# A minibinder against the PTS EIIB type-3 domain of Eggerthia catenaformis

The target is the PTS EIIB type-3 domain-containing protein from Eggerthia catenaformis.

Target sequence: MRNIEIFKKWMIYQASDIPGMRIKEKNHTLYLSYKEKLALIKISTNNVIEESVHDRYGDGLFYLYYDFEHYSLAVSFFQAMLRVLIREENLFYHRILLCCSGGMTTSYFKLKMNKYLRLAHAPYYVEASALSDMGMIAHLYDAVFVAPQMTFAINRLKKEFPDKKIVPIDSEIFASYDCGKLYTLFTELLD

Starting design, a 64-residue minibinder: MIYLLSFKATRRSSRAAFRLARRLVRRARRRLRRRHGSSARSIVLAVSPDSDGRYHIEIVISVR

Backbone model:
Amino acid sequence: MRNIEIFKKWMIYQASDIPGMRIKEKNHTLYLSYKEKLALIKISTNNVIEESVHDRYGDGLFYLYYDFEHYSLAVSFFQAMLRVLIREENLFYHRILLCCSGGMTTSYFKLKMNKYLRLAHAPYYVEASALSDMGMIAHLYDAVFVAPQMTFAINRLKKEFPDKKIVPIDSEIFASYDCGKLYTLFTELLD
Amino acid sequence: MIYLLSFKATRRSSRAAFRLARRLVRRARRRLRRRHGSSARSIVLAVSPDSDGRYHIEIVISVR
Repeated sequence: MRNIEIFKKWMIYQASDIPGMRIKEKNHTLYLSYKEKLALIKISTNNVIEESVHDRYGDGLFYLYYDFEHYSLAVSFFQAMLRVLIREENLFYHRILLCCSGGMTTSYFKLKMNKYLRLAHAPYYVEASALSDMGMIAHLYDAVFVAPQMTFAINRLKKEFPDKKIVPIDSEIFASYDCGKLYTLFTELLD
Repeated sequence: MIYLLSFKATRRSSRAAFRLARRLVRRARRRLRRRHGSSARSIVLAVSPDSDGRYHIEIVISVR
């Protein structure tokens, strides 16, 4: 089974786990309906994925077009679209990217942080990604927080993304998974 | 080695932003095929709203 076919099945599985989500597949397109919003995910035979979200009036809220090359990037792109699809219209969420080494990020800290943010009713959402993916994904996020082992890259990242807020995470915060202190950093940067 | 080519624009309406996005993708595909061949490229294009009600369009092309 090709990686793009596995990714399609994974997207269907992820969407089916969301209460209120309706899923239909027709002619290589996934239709995800959530409340009054509709997402379309077109999977072409030439390994192109196109994602869009529309409101009840048919107006576009989100659009992505990309070549499917890296599974981890495709996952991040789907999650970015999904956040627009399921978010309430009157709520604004700050999009936070944790940059770390090695492609797969600190999944535990990301999961723990998002749980903390939900319980605090805070308008932030966290994803994690490797440094090598930053050029392709950073524009989907409002700020980038850099893991302490990647501190050497901060000046390069600031030069590469001069309009992006790029902030190091203290090693004690990262090592102890201190969600409260990390949350304070989010509010200091983005409030 | 990878290098990135990017273009940014803003539009006030999502309709105008989506039209520009589709044109940019078609133009980028055609131009990159001529200059770099078919096996060395990927494109990421995004349209996203900001807090000011405008729509940001960004296309990023990686060349290997």

All structures and binding outcomes on this page come from computational prediction, not from laboratory measurement.

## Helix 1 and its neighbouring strands

The first round makes two substitutions in the binder, Phe18Tyr in helix 1 and Pro49Gln in strand 2. Together they are predicted to be harmful, and the parent sequence stays as it was. Phe18 packs against the target's Gly60 and Tyr63, while Pro49 only grazes Leu61. The model cannot place the variant with confidence, so its new contacts are unknown. Both changes add polarity beside largely nonpolar surface, which may contribute.

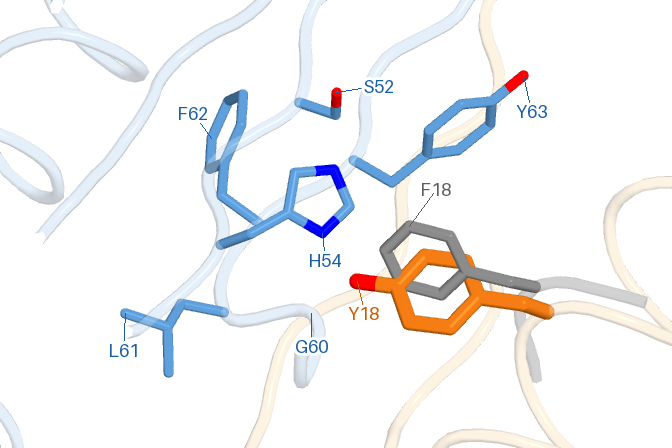
Close-up of Phe18Tyr, with the old side chain in gray, the new one in orange and the target's Ser52, His54, Gly60, Leu61, Phe62 and Tyr63 in blue. Dashes in these pictures mark polar contacts in a single prediction; the text goes by what most predictions agree on, which may be fewer bonds.

The next round combines Leu4Met in strand 1 with Glu58Leu in strand 3. The pair is predicted to be harmful and is not kept. In the parent sequence, Leu4 rests on the target's Gly135 and Glu58 on His139. No reliable placement emerges for the variant, and since both new side chains are nonpolar and of reasonable size, the known contacts do not explain the loss.

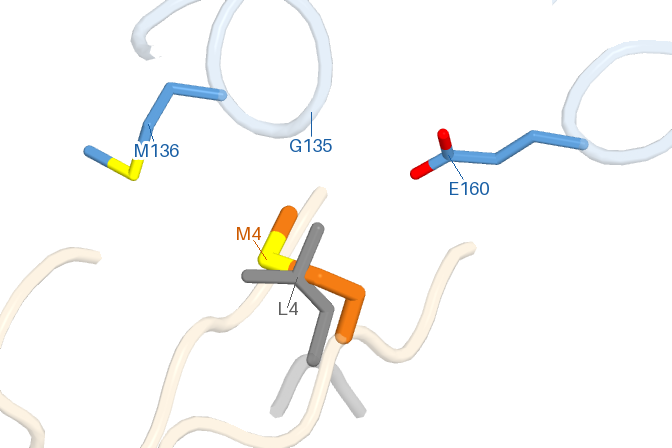
Close-up of Leu4Met with the target's Gly135, Met136 and Glu160.

Strand 2 then receives Arg41His and Val44Gln. This round, too, is predicted to be harmful, leaving the parent sequence unchanged. Arg41 lies at the margin, lightly touching the target's Asp67 and Glu69. Val44 is more buried, against Tyr66, Phe77, Met136 and His139. The variant's pose is too uncertain to read, but a polar glutamine probably suits the surroundings of Phe77 and Met136 less well than valine.

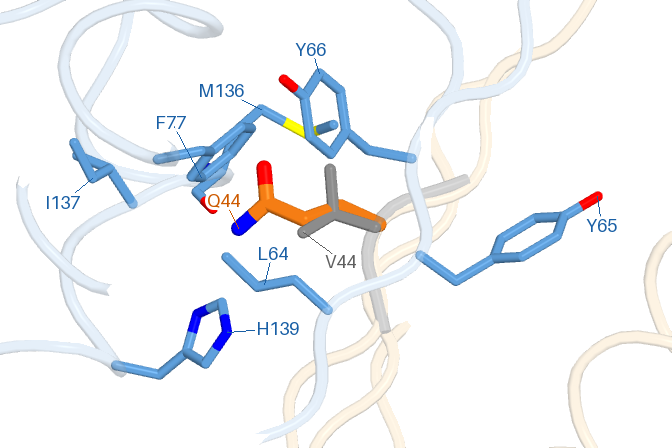
Close-up of Val44Gln, laid onto the earlier design's pose, with the target's Leu64, Tyr65, Tyr66, Phe77, Met136, Ile137 and His139.

Helix 1 takes both substitutions in the following round, Ala21Glu and Arg29Ala. They are predicted to be very harmful, and neither is carried forward. Ala21 sits against the target's Tyr63; Arg29 hydrogen-bonds to Tyr65 and forms a salt bridge with Asp67. The model loses its confident placement. One likely contributor is charge: the binder gives up a positive side chain facing Asp67 and gains a negative one nearby on the same helix.

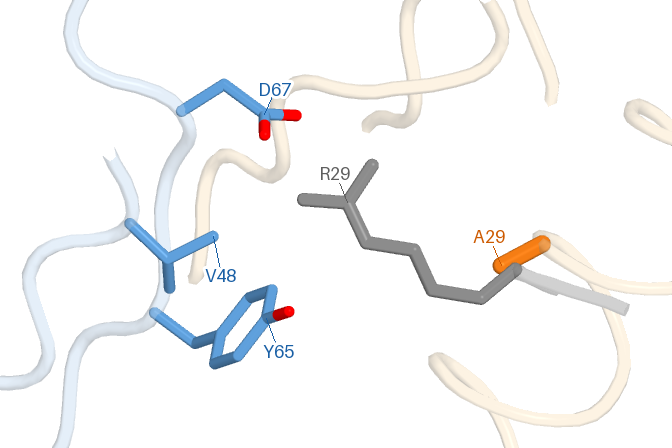
Close-up of Arg29Ala, laid onto the earlier design's pose, with the target's Val48, Tyr65 and Asp67.

## Strand 2, helix 1 and the loop after the strand

This round pairs Ala46Tyr in strand 2 with Ser62Asp in strand 3. It is predicted to be harmless, with no clear gain, so the parent sequence stays. Ala46 makes only slight contact with the target, whereas Tyr46 packs against Phe62, Leu64 and Leu140 and hydrogen-bonds to Arg95. Residue 62 rests on Met136 before and after. The added contacts at position 46 evidently do not translate into a better predicted outcome, and the contacts do not show why.

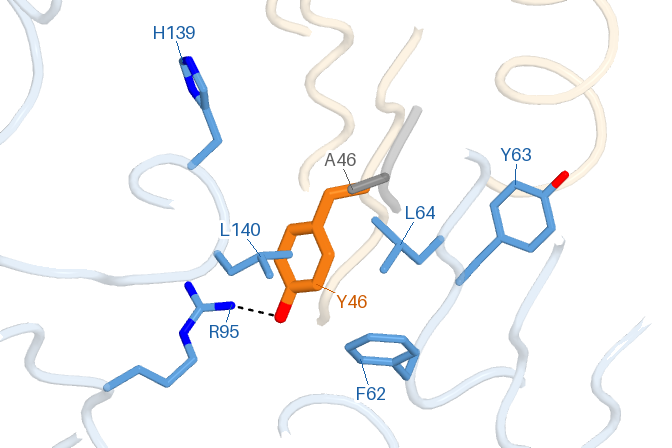
Close-up of Ala46Tyr with the target's Phe62, Tyr63, Leu64, Arg95, His139 and Leu140.

Arg29Ile in helix 1 comes next, together with Ser51Glu in the loop after strand 2. The combination is predicted to be very harmful, and the parent sequence is retained. Arg29 again starts with its hydrogen bond to the target's Tyr65 and salt bridge to Asp67, while Ser51 only brushes Phe92. The variant has no dependable pose. Isoleucine cannot replace arginine's positive charge opposite Asp67, which may account for part of the damage.

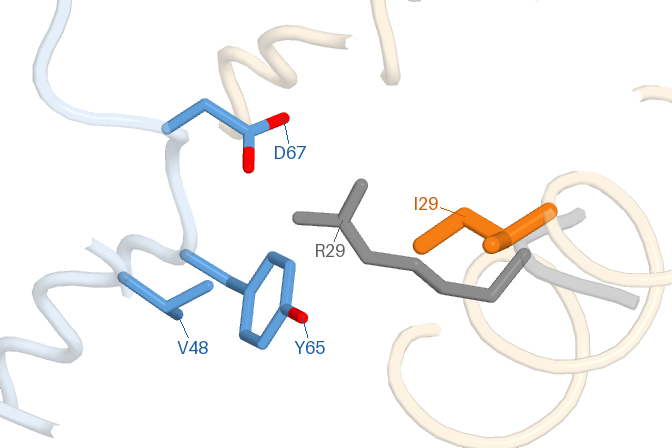
Close-up of Arg29Ile, laid onto the earlier design's pose, with the target's Val48, Tyr65 and Asp67.

Leu4Met returns in strand 1, now alongside Ser42Ala in strand 2. The two are predicted to be harmful and are dropped. Leu4 packs on the target's Gly135; Ser42 packs on Asp67 and hydrogen-bonds to Glu69. Although the variant's placement is unclear, alanine has no side-chain group able to make that hydrogen bond, a plausible part of the cost.

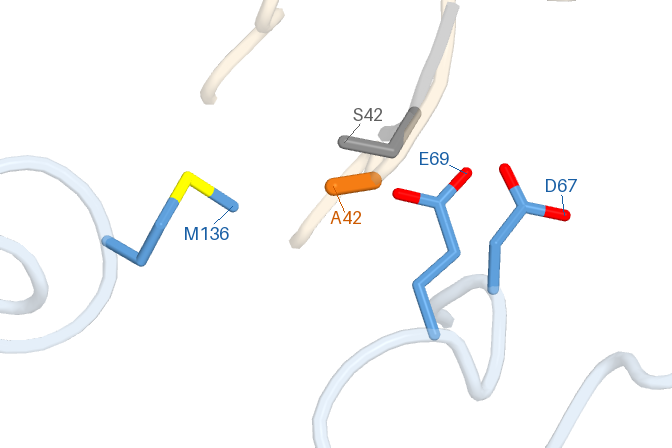
Close-up of Ser42Ala with the target's Asp67, Glu69 and Met136.

The substitutions in this round are Val25Leu in helix 1 and Ser51Ala in the loop after strand 2. They are predicted to be helpful, and both enter the parent sequence. Position 25 stays against the target's Tyr65, and Ala51 now packs on Phe92, which Ser51 merely grazed. Phe18 and Ser48 gain contact with Phe62, though Arg29 loses its salt bridge with Asp67. The slightly larger nonpolar side chain at position 25 may cover Tyr65 better.

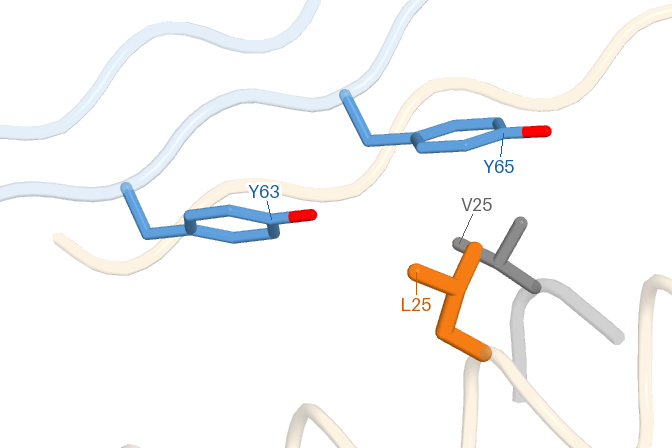
Close-up of Val25Leu with the target's Tyr63 and Tyr65.

From the updated parent sequence, Pro49Ile in strand 2 is tried with Arg64Thr at the binder's C-terminal end. This is predicted to be harmful, so neither change is kept. Ile49 retains contact with the target's Phe92 and adds packing and backbone pairing with Leu61. Thr64, however, finds no steady partner, whereas Arg64 forms a salt bridge with Glu69. Losing that charge pair may outweigh the gains at position 49.

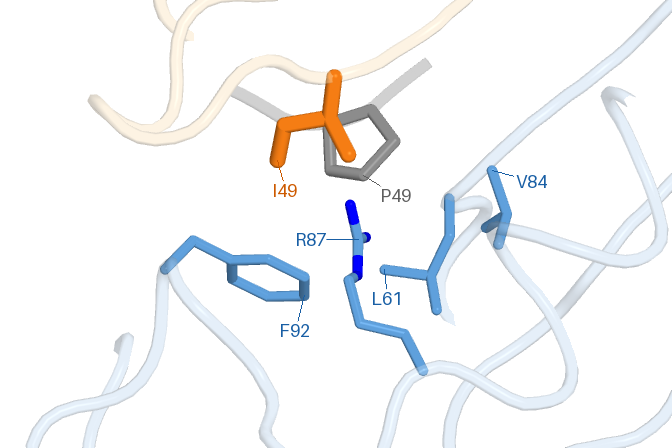
Close-up of Pro49Ile with the target's Leu61, Val84, Arg87 and Phe92.

## Strand 2 near Phe62, with helix 1 and strand 3

Ser48Phe in strand 2 and Glu58Val in strand 3 are introduced together. The round is predicted to be helpful, and both substitutions join the parent sequence. Ser48 packs on the target's Phe62 and hydrogen-bonds to Arg95; Phe48 gives up that hydrogen bond but packs on Phe62, Arg95 and Leu140. Val58 keeps the contact with His139. A broad aromatic side chain probably suits the nonpolar surface around Phe62 and Leu140.

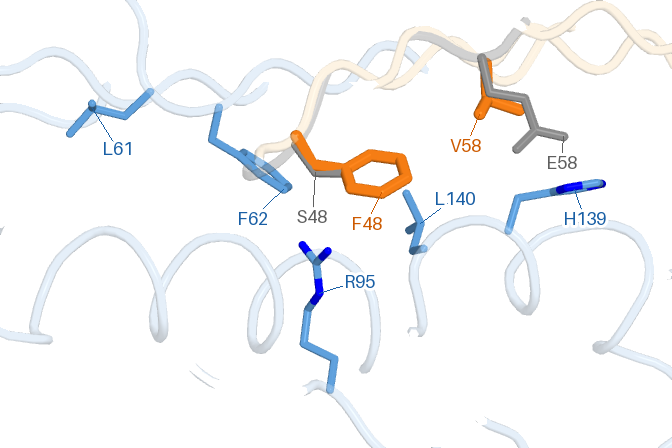
Close-up of Ser48Phe and Glu58Val with the target's Leu61, Phe62, Arg95, His139 and Leu140.

Position 48 changes again with Phe48Glu, combined with Leu4Met in strand 1. The result is predicted to be very harmful, and the parent sequence keeps Phe48 and Leu4. Those residues pack on the target's Phe62, Arg95 and Leu140, and on Gly135, respectively. The variant cannot be placed confidently. A charged glutamate is likely a poor substitute for phenylalanine beside Phe62 and Leu140, even with Arg95 close by.

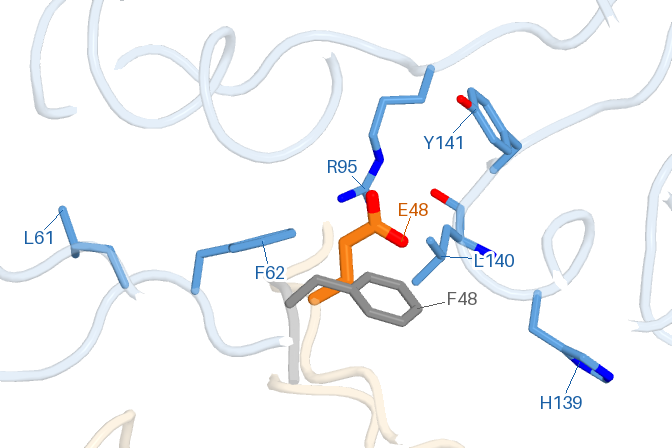
Close-up of Phe48Glu, laid onto the earlier design's pose, with the target's Leu61, Phe62, Arg95, His139, Leu140 and Tyr141.

Two tyrosines are then tested in helix 1, Phe18Tyr and Leu25Tyr. They are predicted to be very harmful, and the parent sequence does not change. Tyr18 keeps the target's Tyr63 but loses Gly60 and Phe62, while Tyr25 still packs on Tyr65. Salt bridges from Arg22 to Glu50 and from Arg29 to Asp67 appear, but the one from Arg15 to Asp59 disappears. The reduced nonpolar packing at position 18 may matter more than the extra charge pairs.

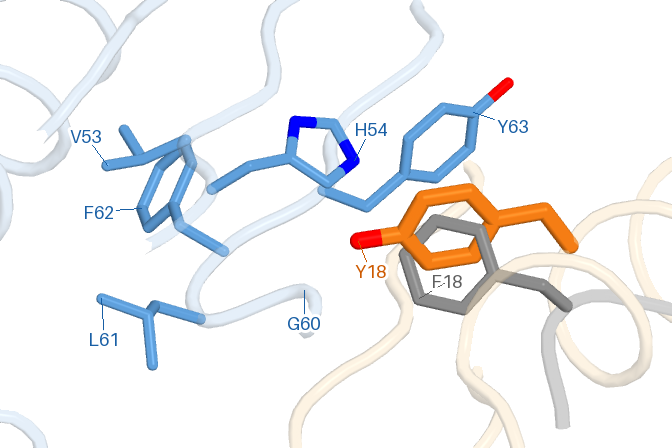
Close-up of Phe18Tyr with the target's Val53, His54, Gly60, Leu61, Phe62 and Tyr63.

The next pair is Pro49Trp in strand 2 and Tyr55Leu in strand 3. It is predicted to be very harmful and is discarded. Trp49 packs on the target's Leu61 and Phe92, but the backbone hydrogen bond from position 49 to Arg95 is gone. Leu55 has no steady contact, where Tyr55 packed on Leu61. Val58 also comes away from His139. The loss of tyrosine's larger, aromatic surface at position 55 may be part of the reason.

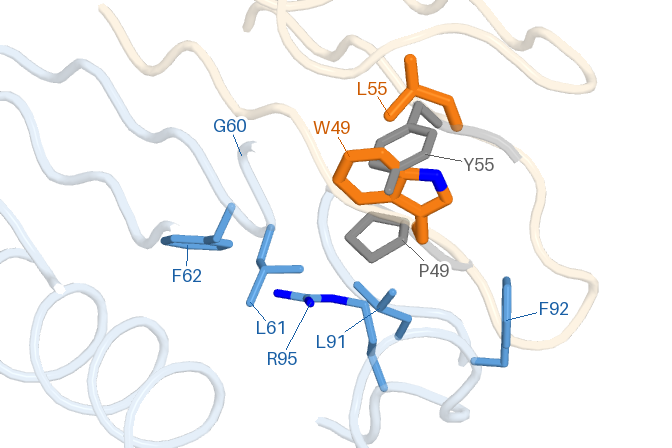
Close-up of Pro49Trp and Tyr55Leu with the target's Gly60, Leu61, Phe62, Leu91, Phe92 and Arg95.

Strand 2 carries both substitutions in this round, Leu45Val and Phe48Tyr. They are predicted to be harmless, but offer no reason to replace the parent sequence. Val45 preserves the packing on the target's Tyr63 and the backbone pairing with Tyr65. Tyr48 keeps Phe62, Arg95 and Leu140 and adds a hydrogen bond to the backbone of His139. The similar size and character of the new side chains probably explain the small effect.

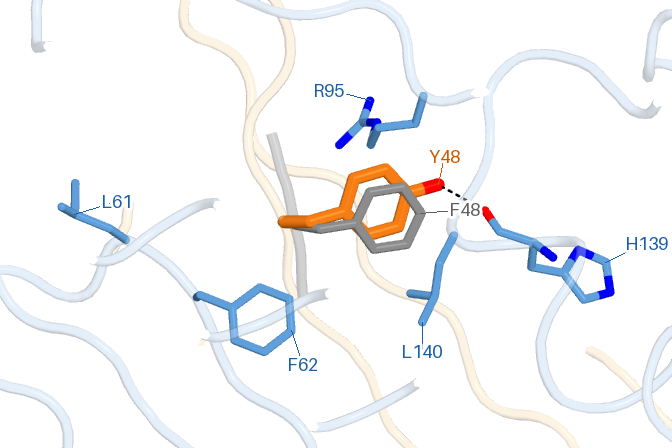
Close-up of Phe48Tyr with the target's Leu61, Phe62, Arg95, His139 and Leu140.

## Contacts from Tyr63 to Phe77, and the edge at Phe92

Leu45Pro in strand 2 is combined with Ala51Val in the following loop. The round is predicted to be very harmful, and the parent sequence stands. Leu45 packs on the target's Tyr63 and pairs through its backbone with Tyr65; Ala51 here touches Phe92 and His94 only lightly. No trustworthy pose remains. Proline tends to disrupt paired strands, so its arrival at position 45 is a reasonable suspect.

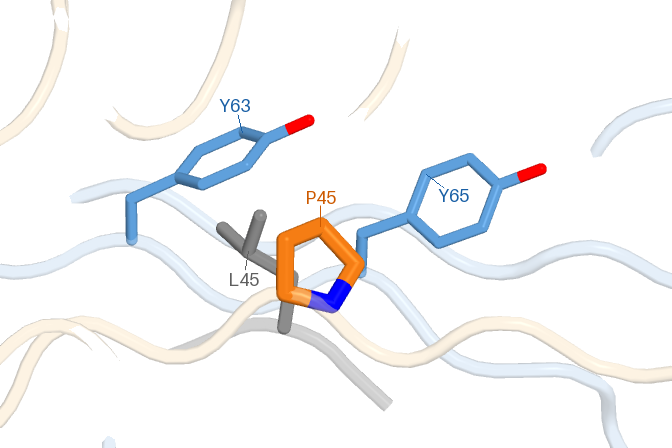
Close-up of Leu45Pro, laid onto the earlier design's pose, with the target's Tyr63 and Tyr65.

Helix 1 now receives Arg29Trp, and strand 2 receives Asp50Ile. Together these are predicted to be harmful, and neither is adopted. Arg29 packs on the target's Tyr65 in the parent sequence, but Trp29 makes no lasting contact. Ile50 still grazes Phe92, without Asp50's light touch on Arg95. Elsewhere, Arg15 loses its salt bridge with Asp59. Replacing arginine with a bulky, uncharged side chain appears not to suit this spot near Tyr65.

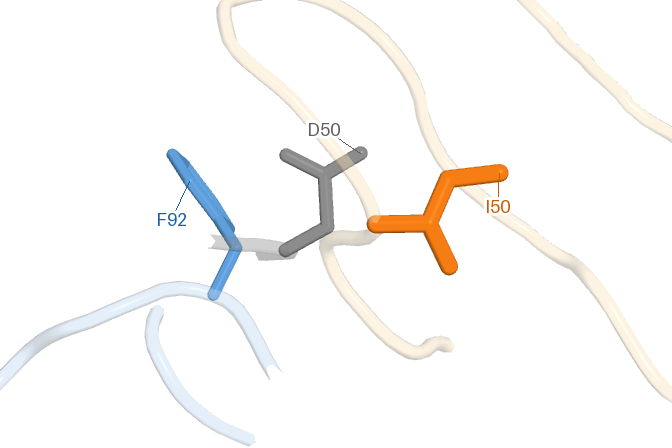
Close-up of Asp50Ile, with the old binder laid onto the new pose, and the target's Phe92.

Leu25Phe in helix 1 is next, along with Val60Ile in strand 3. This combination is predicted to be very harmful, and the parent sequence is kept. On paper both positions gain: Phe25 packs on the target's Val48, Tyr65 and Tyr66, and Ile60 on His139 and Leu140. Meanwhile, Arg29 loses Tyr65, Arg15 loses its salt bridge with Asp59, and Ser42 loses Asp67. Whether these losses account for so large a drop is not clear from the contacts.

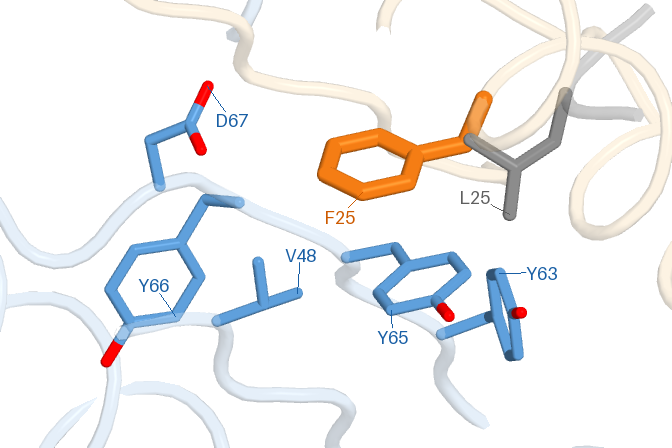
Close-up of Leu25Phe with the target's Val48, Tyr63, Tyr65, Tyr66 and Asp67.

Strand 2 is altered at two positions by Ser42Arg and Val44Leu. The round is predicted to be helpful, and both substitutions are carried into the parent sequence. Arg42 keeps its packing on the target's Asp67 and adds a salt bridge with Glu69; Leu44 still packs on Phe77 and Met136. At the binder's start, Met1 reaches Met136, and Tyr3 hydrogen-bonds to Glu160 and to the backbone of Gly135. Placing a positive charge beside two acidic residues is a likely advantage.

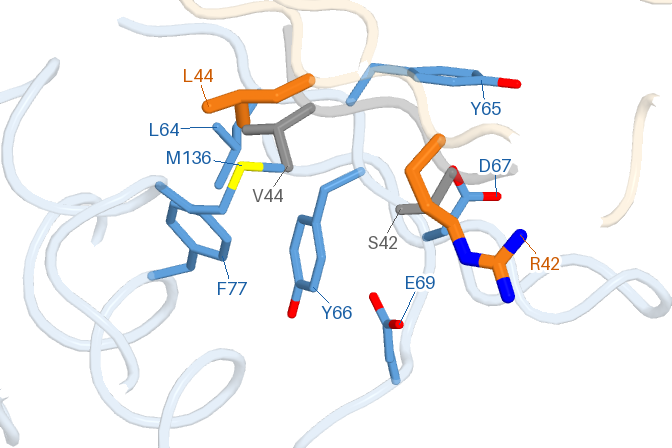
Close-up of Val44Leu and Ser42Arg with the target's Leu64, Tyr65, Tyr66, Asp67, Glu69, Phe77 and Met136.

This last parent sequence is the overall best. It combines Val25Leu, Ser42Arg, Val44Leu, Ser48Phe, Ser51Ala and Glu58Val, and is predicted to be far better than the starting design.

Final design: MIYLLSFKATRRSSRAAFRLARRLLRRARRRLRRRHGSSARRILLAVFPDADGRYHIVIVISVR

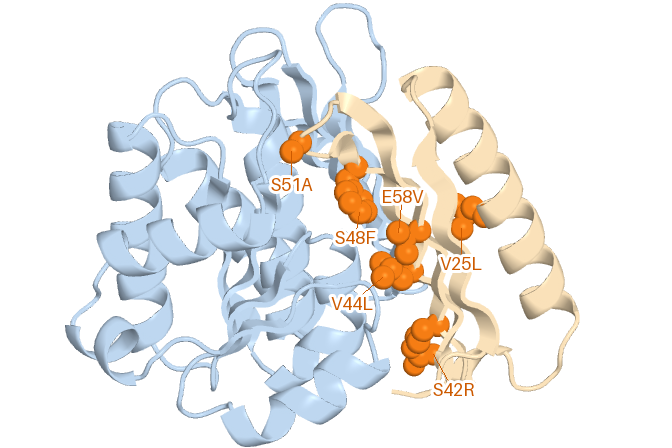
The whole final complex, with the target in pale blue, the binder in pale orange and the side chains that differ from the start as orange spheres.

## What this target wants from a binder

The predictions favor a nonpolar core flanked by positive charge. Every round changes two residues, so the lessons below describe combinations, not proven effects of single side chains.

In helix 1, phenylalanine at position 18 is favored against the target's Gly60, Phe62 and Tyr63; both rounds with tyrosine there do worse. Leucine at position 25 suits Tyr65, while the rounds with tyrosine or phenylalanine fall sharply. Arginine is the favored choice at position 29, since alanine, isoleucine and tryptophan all appear in losing pairs.

Strand 2 carries much of the interface. Position 42 favors arginine near Asp67 and Glu69, and position 44 a nonpolar side chain such as leucine against Phe77 and Met136. Position 45 tolerates leucine or valine, but proline is best avoided. Position 48 favors an aromatic residue beside Phe62, Arg95 and Leu140: phenylalanine is in a helpful pair and tyrosine in a harmless one, while glutamate is in a very harmful one. Proline at position 49 is worth keeping, as glutamine, isoleucine and tryptophan all come with losses.

Around this core, the predictions favor small alanine at position 51 near Phe92, tyrosine at 55 on Leu61, valine at 58 on His139 and arginine at 64 by Glu69. The evidence at these sites is thinner. Leu4Met fails in three different pairings, so leucine is the cautious choice there, although the contacts do not explain why. More contacts alone are no guarantee of a better prediction, as Ala46Tyr and Leu25Phe both show in their respective pairs.